Nanobody mutations at a tryptophan-bearing face of a PilZ domain

A tryptophan on a beta strand, with a glutamate and several arginines nearby, marked this site on a PilZ domain-containing protein from Sphingomonadales. All structures and outcomes here were computed, and none was tested at the bench.

Target: MPNSVFANLDHVMRSRDPSVEQRRAKRHLVDLVSHVTARGQTHGVRVINISALGLMCRSDESLLTGERITIWLPVVKDYAAEIRWAENGRVGMEFLTPVSPRLYDAMMALIPPRQTAW

Starting nanobody: QVQLVESGGGLVQAGDSLRLSCAASGRTLSRYDMAWFRQAPGKEREFVAAISLNGGSTYYADSVRGRFTISKDNAKNTVNLRMNSLKSEDTAIYYCAAIPYFPGDIGPDPDDFLYWGQGTQVTVSS

The two are predicted to dock like this:
């Protein structure tokens, strides 16, 4: 997670604008049963939303903030990510390398969307 | 762990304004995306508004856009919802919800949010 919400500058130099947006990628609601490999052990997870920059999943196993892991995803397969938080049975992670738009579109074509009534 | 407590609900007449507040304890809200949801009797909980952890992005349901404003007050560790031009269909229990930062926009699905307040009732009479 970036330490400054508005690097570019902030300090800037210019007015310390707290409004620089950190989020750049659209999030999609999904329902994908998959797995994470951490410390040589594989754990089942259920991915509930995803973007080109990272994802959130449900997990019964304790994953550690800051831990580098791989998560299996269609197309990109064992994909490297870092755990950003793990709380209340949910885990948020950020990919070490953003998924390119072309690969993301291909991946999303294979991932089941989450059925919601909104 | 974050504990959320909403306040500011009440009985008002159509056309009135109200300001809801959600106070957080346990952790600072600067690390969380925040949202308001509401639930009318017999209906499912529905998204109202959301604000990113740094306050740079806000999101609104179409039914409230232009009438409601979400904001954060870092000094008081609160998130607020100013509701103008209230209508009878705004009658509901309003819930504050939080999710830690993760790189994506804020979605409207309540199942994505980790922490919830107990709710505050807003009743709009005609």
């Amino acid at each position: 997670m970036p330490n400054s919400v508005f690097a570019n500058l902030d300090h800037v130099m210019r007015s310390r604008d707290p409004s620089v947006e950190q989020r750049r990628a659209k999030r999609h609601l999904v329902d994908l049963v998959s797995h994470v490999t951490a410390r040589g052990q594989t754990h089942g997870v259920r991915v509930i939303n995803i973007s080109a920059l990272g994802l959130m999943c449900r997990s019964d196993e304790s994953l550690l903030t800051g831990e580098r892991i791989t998560i299996w995803l269609p197309v990109v397969k064992d994909y490297a990510a870092e755990i950003r938080w793990a709380e209340n049975g949910r885990v948020g992670m950020e990919f070490l390398t953003p998924v390119s738009p072309r690969l993301y579109d291909a991946m999303m074509a294979l991932i089941p969307p989450r059925q919601t009534a909104w | 762990q974050v504990q959320l407590v909403e306040s500011g609900g009440g009985l008002v007449q159509a056309g009135d304004s109200l300001r809801l507040s959600c106070a957080a304890s346990g952790r600072t809200l600067s690390r969380y995306d925040m949202a308001w949801f509401r639930q009318a009797p017999g209906k499912e909980r529905e998204f109202v508004a959301a604000i990113s952890l740094n306050g740079g992005s806000t999101y609104y349901a179409d039914s409230v856009r232009g009438r409601f404003t979400i904001s954060k007050d870092n000094a008081k560790n609160t998130v607020n919802l100013r509701m103008n031009s209230l209508k009878s269909e705004d009658t509901a229990i309003y819930y504050c919800a939080a999710i830690p930062y993760f790189p994506g926009d804020i979605g409207p699905d309540p199942d994505d949010f980790l922490y919830w307040g107990q709710g505050t009732q807003v009743t709009v009479s005609s």

Numbering runs sequentially along each chain, not by an antibody scheme. The nanobody initially docked almost entirely through CDR3, which lay across the target's W85, M56 and N49. Each mutant was compared with the parent sequence, meaning the best design up to that point.

1. With F102L, predicted affinity increased. The binder's phenylalanine had rested against target R27, N49, G54, L55 and M56. Leucine kept M56 and met G92 and M93, while binder L114 gained a backbone hydrogen bond to target N88. A smaller, branched side chain probably fitted this strand surface better, and it was carried forward.

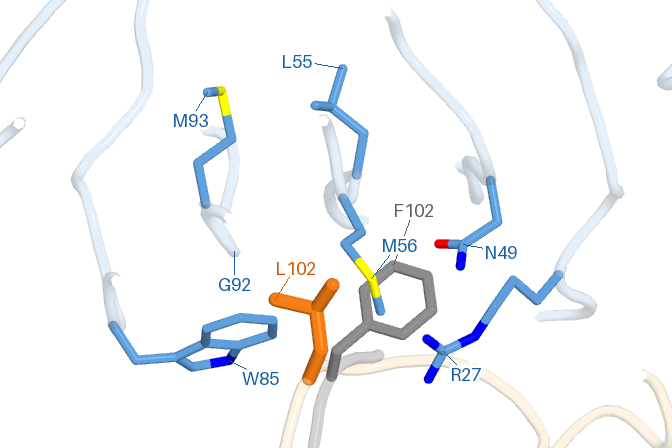
F102L near target M56, G92 and M93, with the old side chain gray, the new one orange and target residues blue. These views use one predicted model apiece and draw its polar contacts as dashes; the discussion ignores those that don't recur across predictions.

2. The G104P mutant looked like a far worse binder in the model, which could not place it reliably. Glycine's backbone had hydrogen bonded to target R24. Proline lacks an amide hydrogen and restricts backbone angles, so it may have prevented the loop from taking its bound shape.

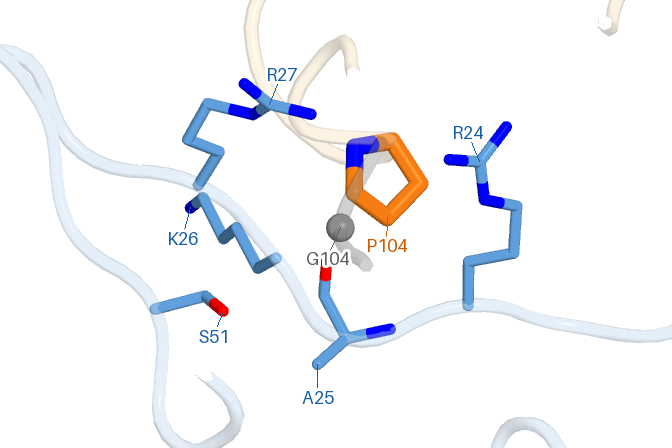
G104P laid onto the parent's pose beside target R24, A25 and R27.

3. The predicted effect of Y32I on binding was neutral. This CDR1 tyrosine had only grazed target E87, and isoleucine made no consistent contact, as might be expected at the rim of an interface. The parent was retained.

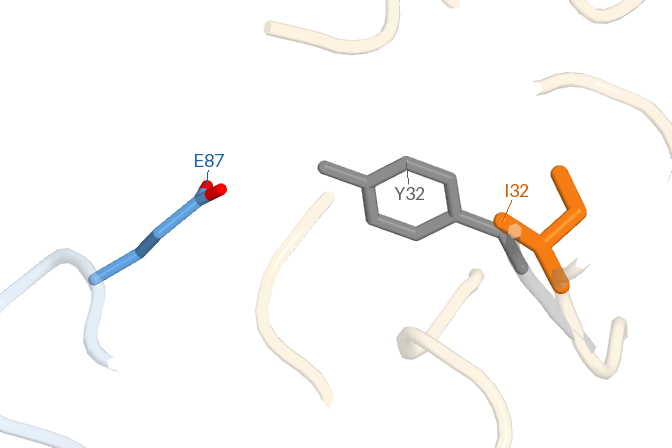
Y32I beside target E87.

4. For Y32N/D112G, computed affinity held roughly steady. N32 made no lasting contact, and G112 gave up the aspartate's hydrogen bond to target N49 and salt bridge to target R114. Binder D111 paired with that arginine instead, which may have compensated, although the binder's R27 also lost its salt bridge to target E87. Neither mutation was kept.

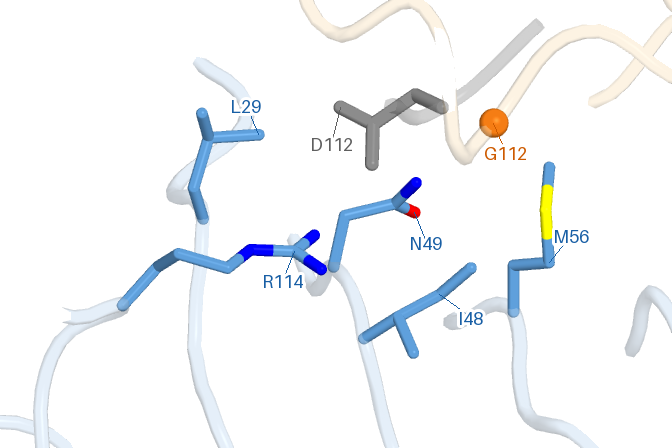
D112G near target I48, N49, M56 and R114.

5. D112R was predicted to leave complex formation about unaffected. Arginine lost the same aspartate bonds and leaned on target R27, bringing positive charge close to both it and R23. New packing by binder D105 on target K26 and binder I106 on target R23 perhaps offset the repulsion. The parent stayed.

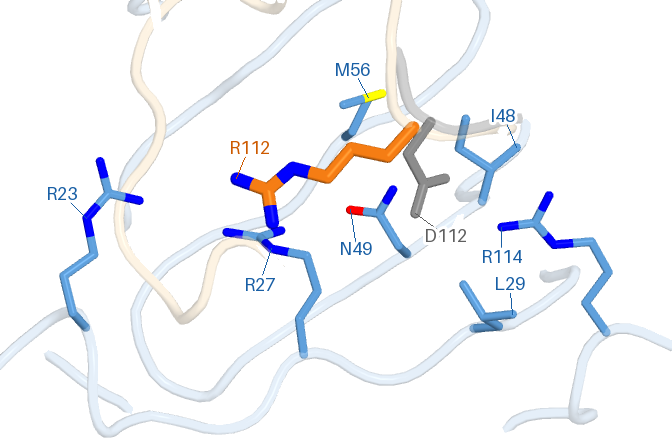
D112R among target R23, R27, N49 and R114.

6. Engineering in P100E gave the target a far looser predicted partner. Like the proline, glutamate lay against target W85, but it put a negative charge near target E87, and the nanobody shifted. Repulsion and the loss of proline's rigidity were both plausible causes.

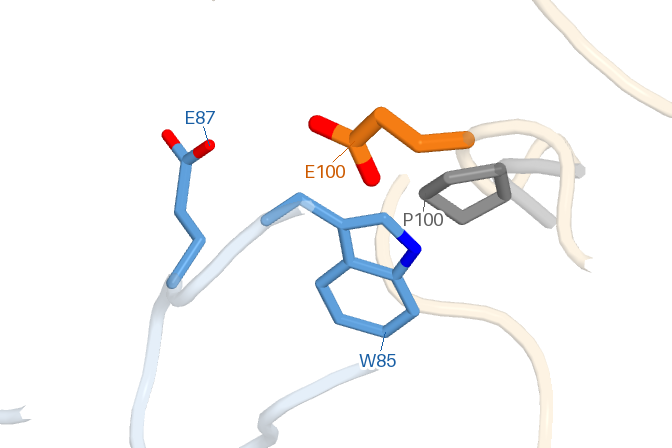
P100E beside target W85 and E87.

7. With G104Q, modelled affinity rose. Glutamine preserved the backbone hydrogen bond to target R24, packed against target R27 and S51, and hydrogen bonded to N49 and the S51 backbone. Binder P103 also gained a main-chain bond with target A25. The side chain apparently filled a polar space that glycine had left empty, and this mutant became the parent.

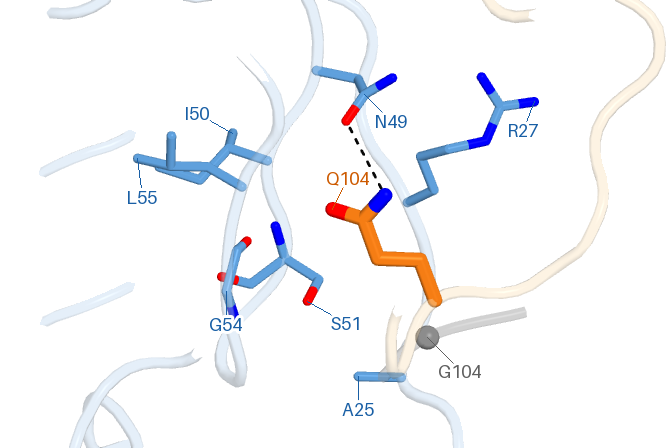
G104Q among target R27, N49 and S51.

8. The Y101L mutant looked like a much weaker binder in the prediction. Tyrosine had lain against target Q22 and R24 and hydrogen bonded to the R23 backbone. Leucine kept the backbone bond to target W85 but contacted R84 instead. The pose moved, and binder D33 lost its salt bridge to target R24, suggesting that tyrosine had helped hold this arginine-rich stretch.

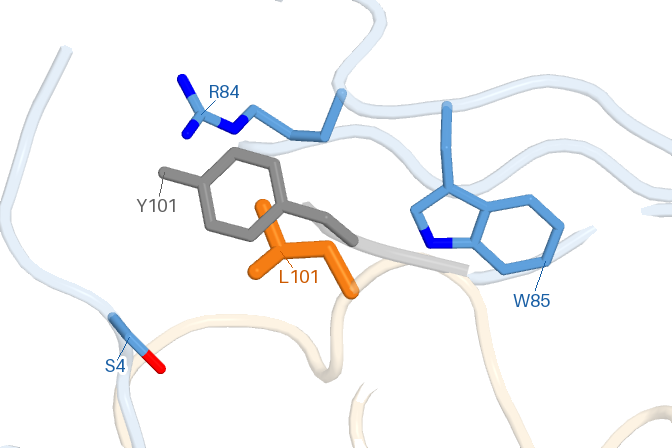
Y101L near target R84 and W85, with the old binder laid onto the new pose.

9. The computed effect of D109P was strongly negative. Proline still touched target L29, but the aspartate's salt bridge to target R114 vanished and the nanobody shifted. Binder D111 took up that arginine without rescuing the design, so a constrained backbone may have mattered alongside the missing charge.

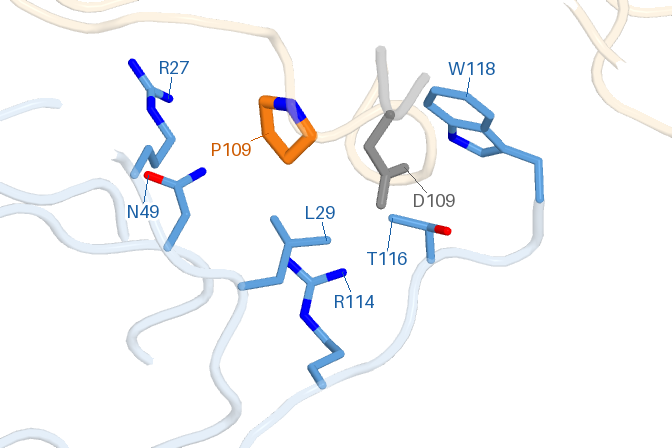
D109P near target L29 and R114.

10. For Y101N, predicted affinity declined. Asparagine retained only the backbone bond to target W85, losing tyrosine's contacts with Q22, R23 and R24. Since neither a hydrophobic nor a small polar replacement had matched it, tyrosine's long aromatic side chain and hydroxyl seemed to be what suited this spot.

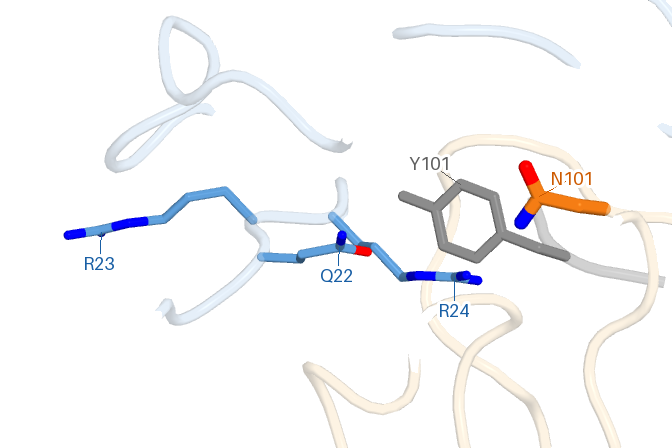
Y101N beside target Q22, R23 and R24.

11. I99V/P108G was predicted to favor complex formation. The shorter valine eased away from target M56, while position 108 only brushed target R27 before and after. Binder P100 and Y115 gained packing against target E87. The loop may have settled more comfortably, but the direct contacts did not explain the gain, and neither mutation was tried alone. Both joined the parent sequence.

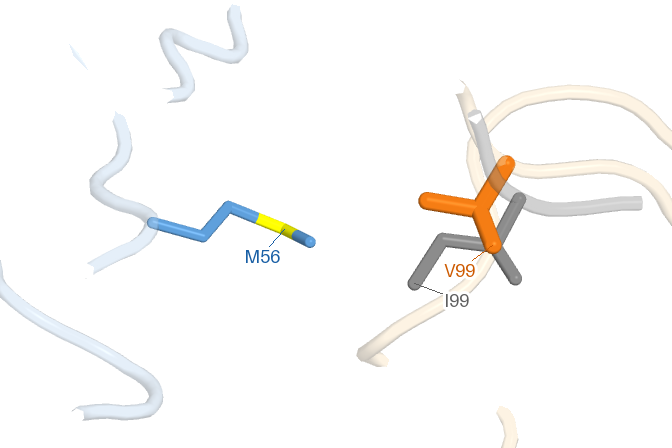
I99V beside target M56.

12. Introducing P103Y made the nanobody a looser partner in the model. Tyrosine kept proline's contacts with target A25, L53 and E94, added packing on R23 and R84, and hydrogen bonded to R84 and E94. However, binder Q104 lost its hydrogen bond to target S51, and binder P100 came away from target E87. Proline's shaping of the loop was possibly worth more than the added contacts.

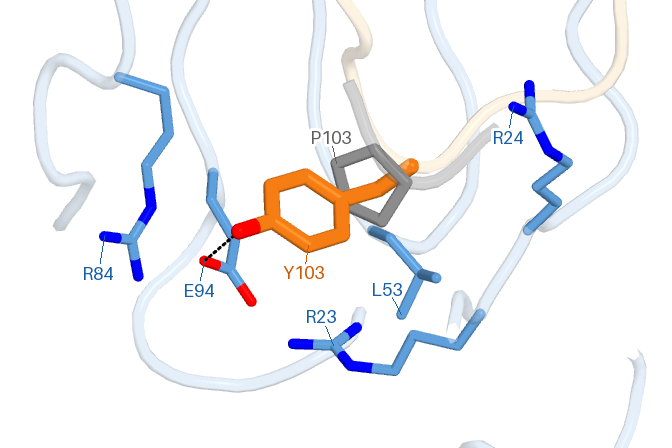
P103Y among target R23, L53, R84 and E94.

13. With P100N/L114W, predicted affinity fell sharply, and no dependable docking emerged. Binder P100 and L114 had both pressed against target W85 and E87, with the leucine also reaching N88 and R90. Losing the proline, crowding in a tryptophan, or both could have spoiled that fit.

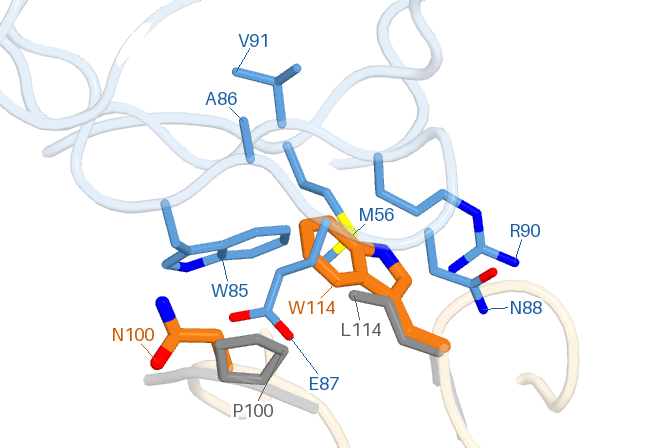
P100N/L114W laid onto the parent's pose around target W85, E87, N88 and R90.

14. The D111E mutant looked neither better nor worse in the model. The longer glutamate kept the backbone bond to target R90, packed on I48, and formed salt bridges with target R58 and R114, while binder L102 lost contact with target M56. Surface salt bridges often return little once the cost of shedding water is paid, which may have applied here. D111 remained.

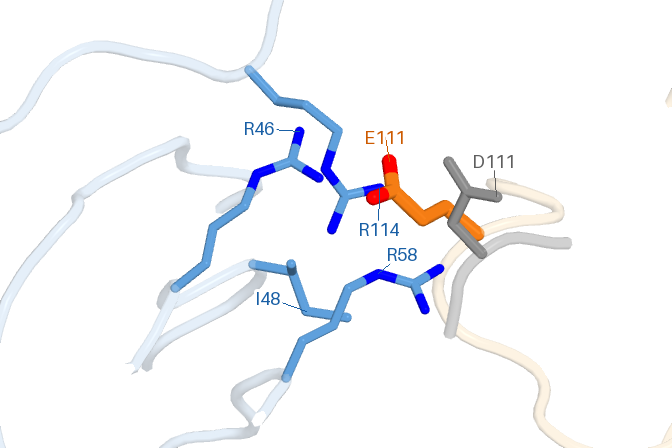
D111E near target I48, R58 and R114.

15. The modelled effect of P103Y/D105Q was negative. Tyrosine again reached target R84 and E94, and binder Q104 again lost its bond to target S51. Q105 preserved the main-chain bond with target A25 but gave up aspartate's salt bridge and hydrogen bond to target R27. P103Y alone had already fared worse, so the contribution of D105Q was unclear.

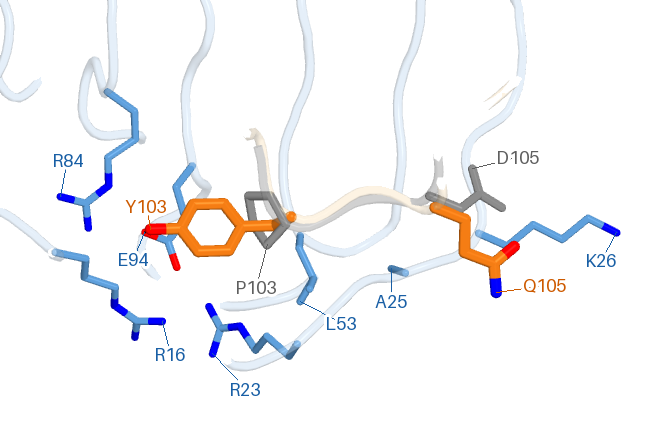
P103Y/D105Q near target A25, K26, L53, R84 and E94.

The best design overall was I99V/F102L/G104Q/P108G, from mutant 11. It had a confidently modelled interface and was predicted to bind far better than the start.

Final nanobody: QVQLVESGGGLVQAGDSLRLSCAASGRTLSRYDMAWFRQAPGKEREFVAAISLNGGSTYYADSVRGRFTISKDNAKNTVNLRMNSLKSEDTAIYYCAAVPYLPQDIGGDPDDFLYWGQGTQVTVSS

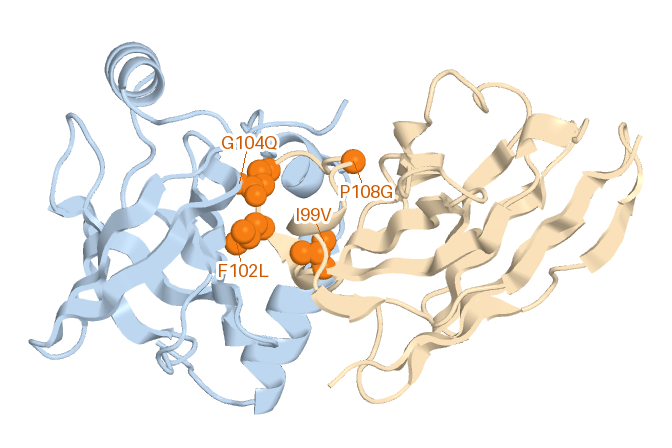
The final complex, with the target pale blue, the binder pale orange and side chains that differ from the start as orange spheres.

For this target, the predictions favored a CDR3 whose positions 100 to 105 bridged the strand face and the stretch from R24 to R27. That meant proline at 100 against target W85, tyrosine at 101 against R24, leucine at 102 over M56, G92 and M93, proline at 103 by L53, and glutamine at 104 bonding to N49 and S51. The best design also had aspartates at 105 and 109 facing target R27 and R114, leucine at 114 beside W85, and the V99/G108 pair. Binder positions 32, 111 and 112 tolerated the changes tried. The predictions argued against proline at 104 or 109, a smaller residue at 101, tyrosine at 103, an acid at 100 near target E87, and the P100N/L114W combination.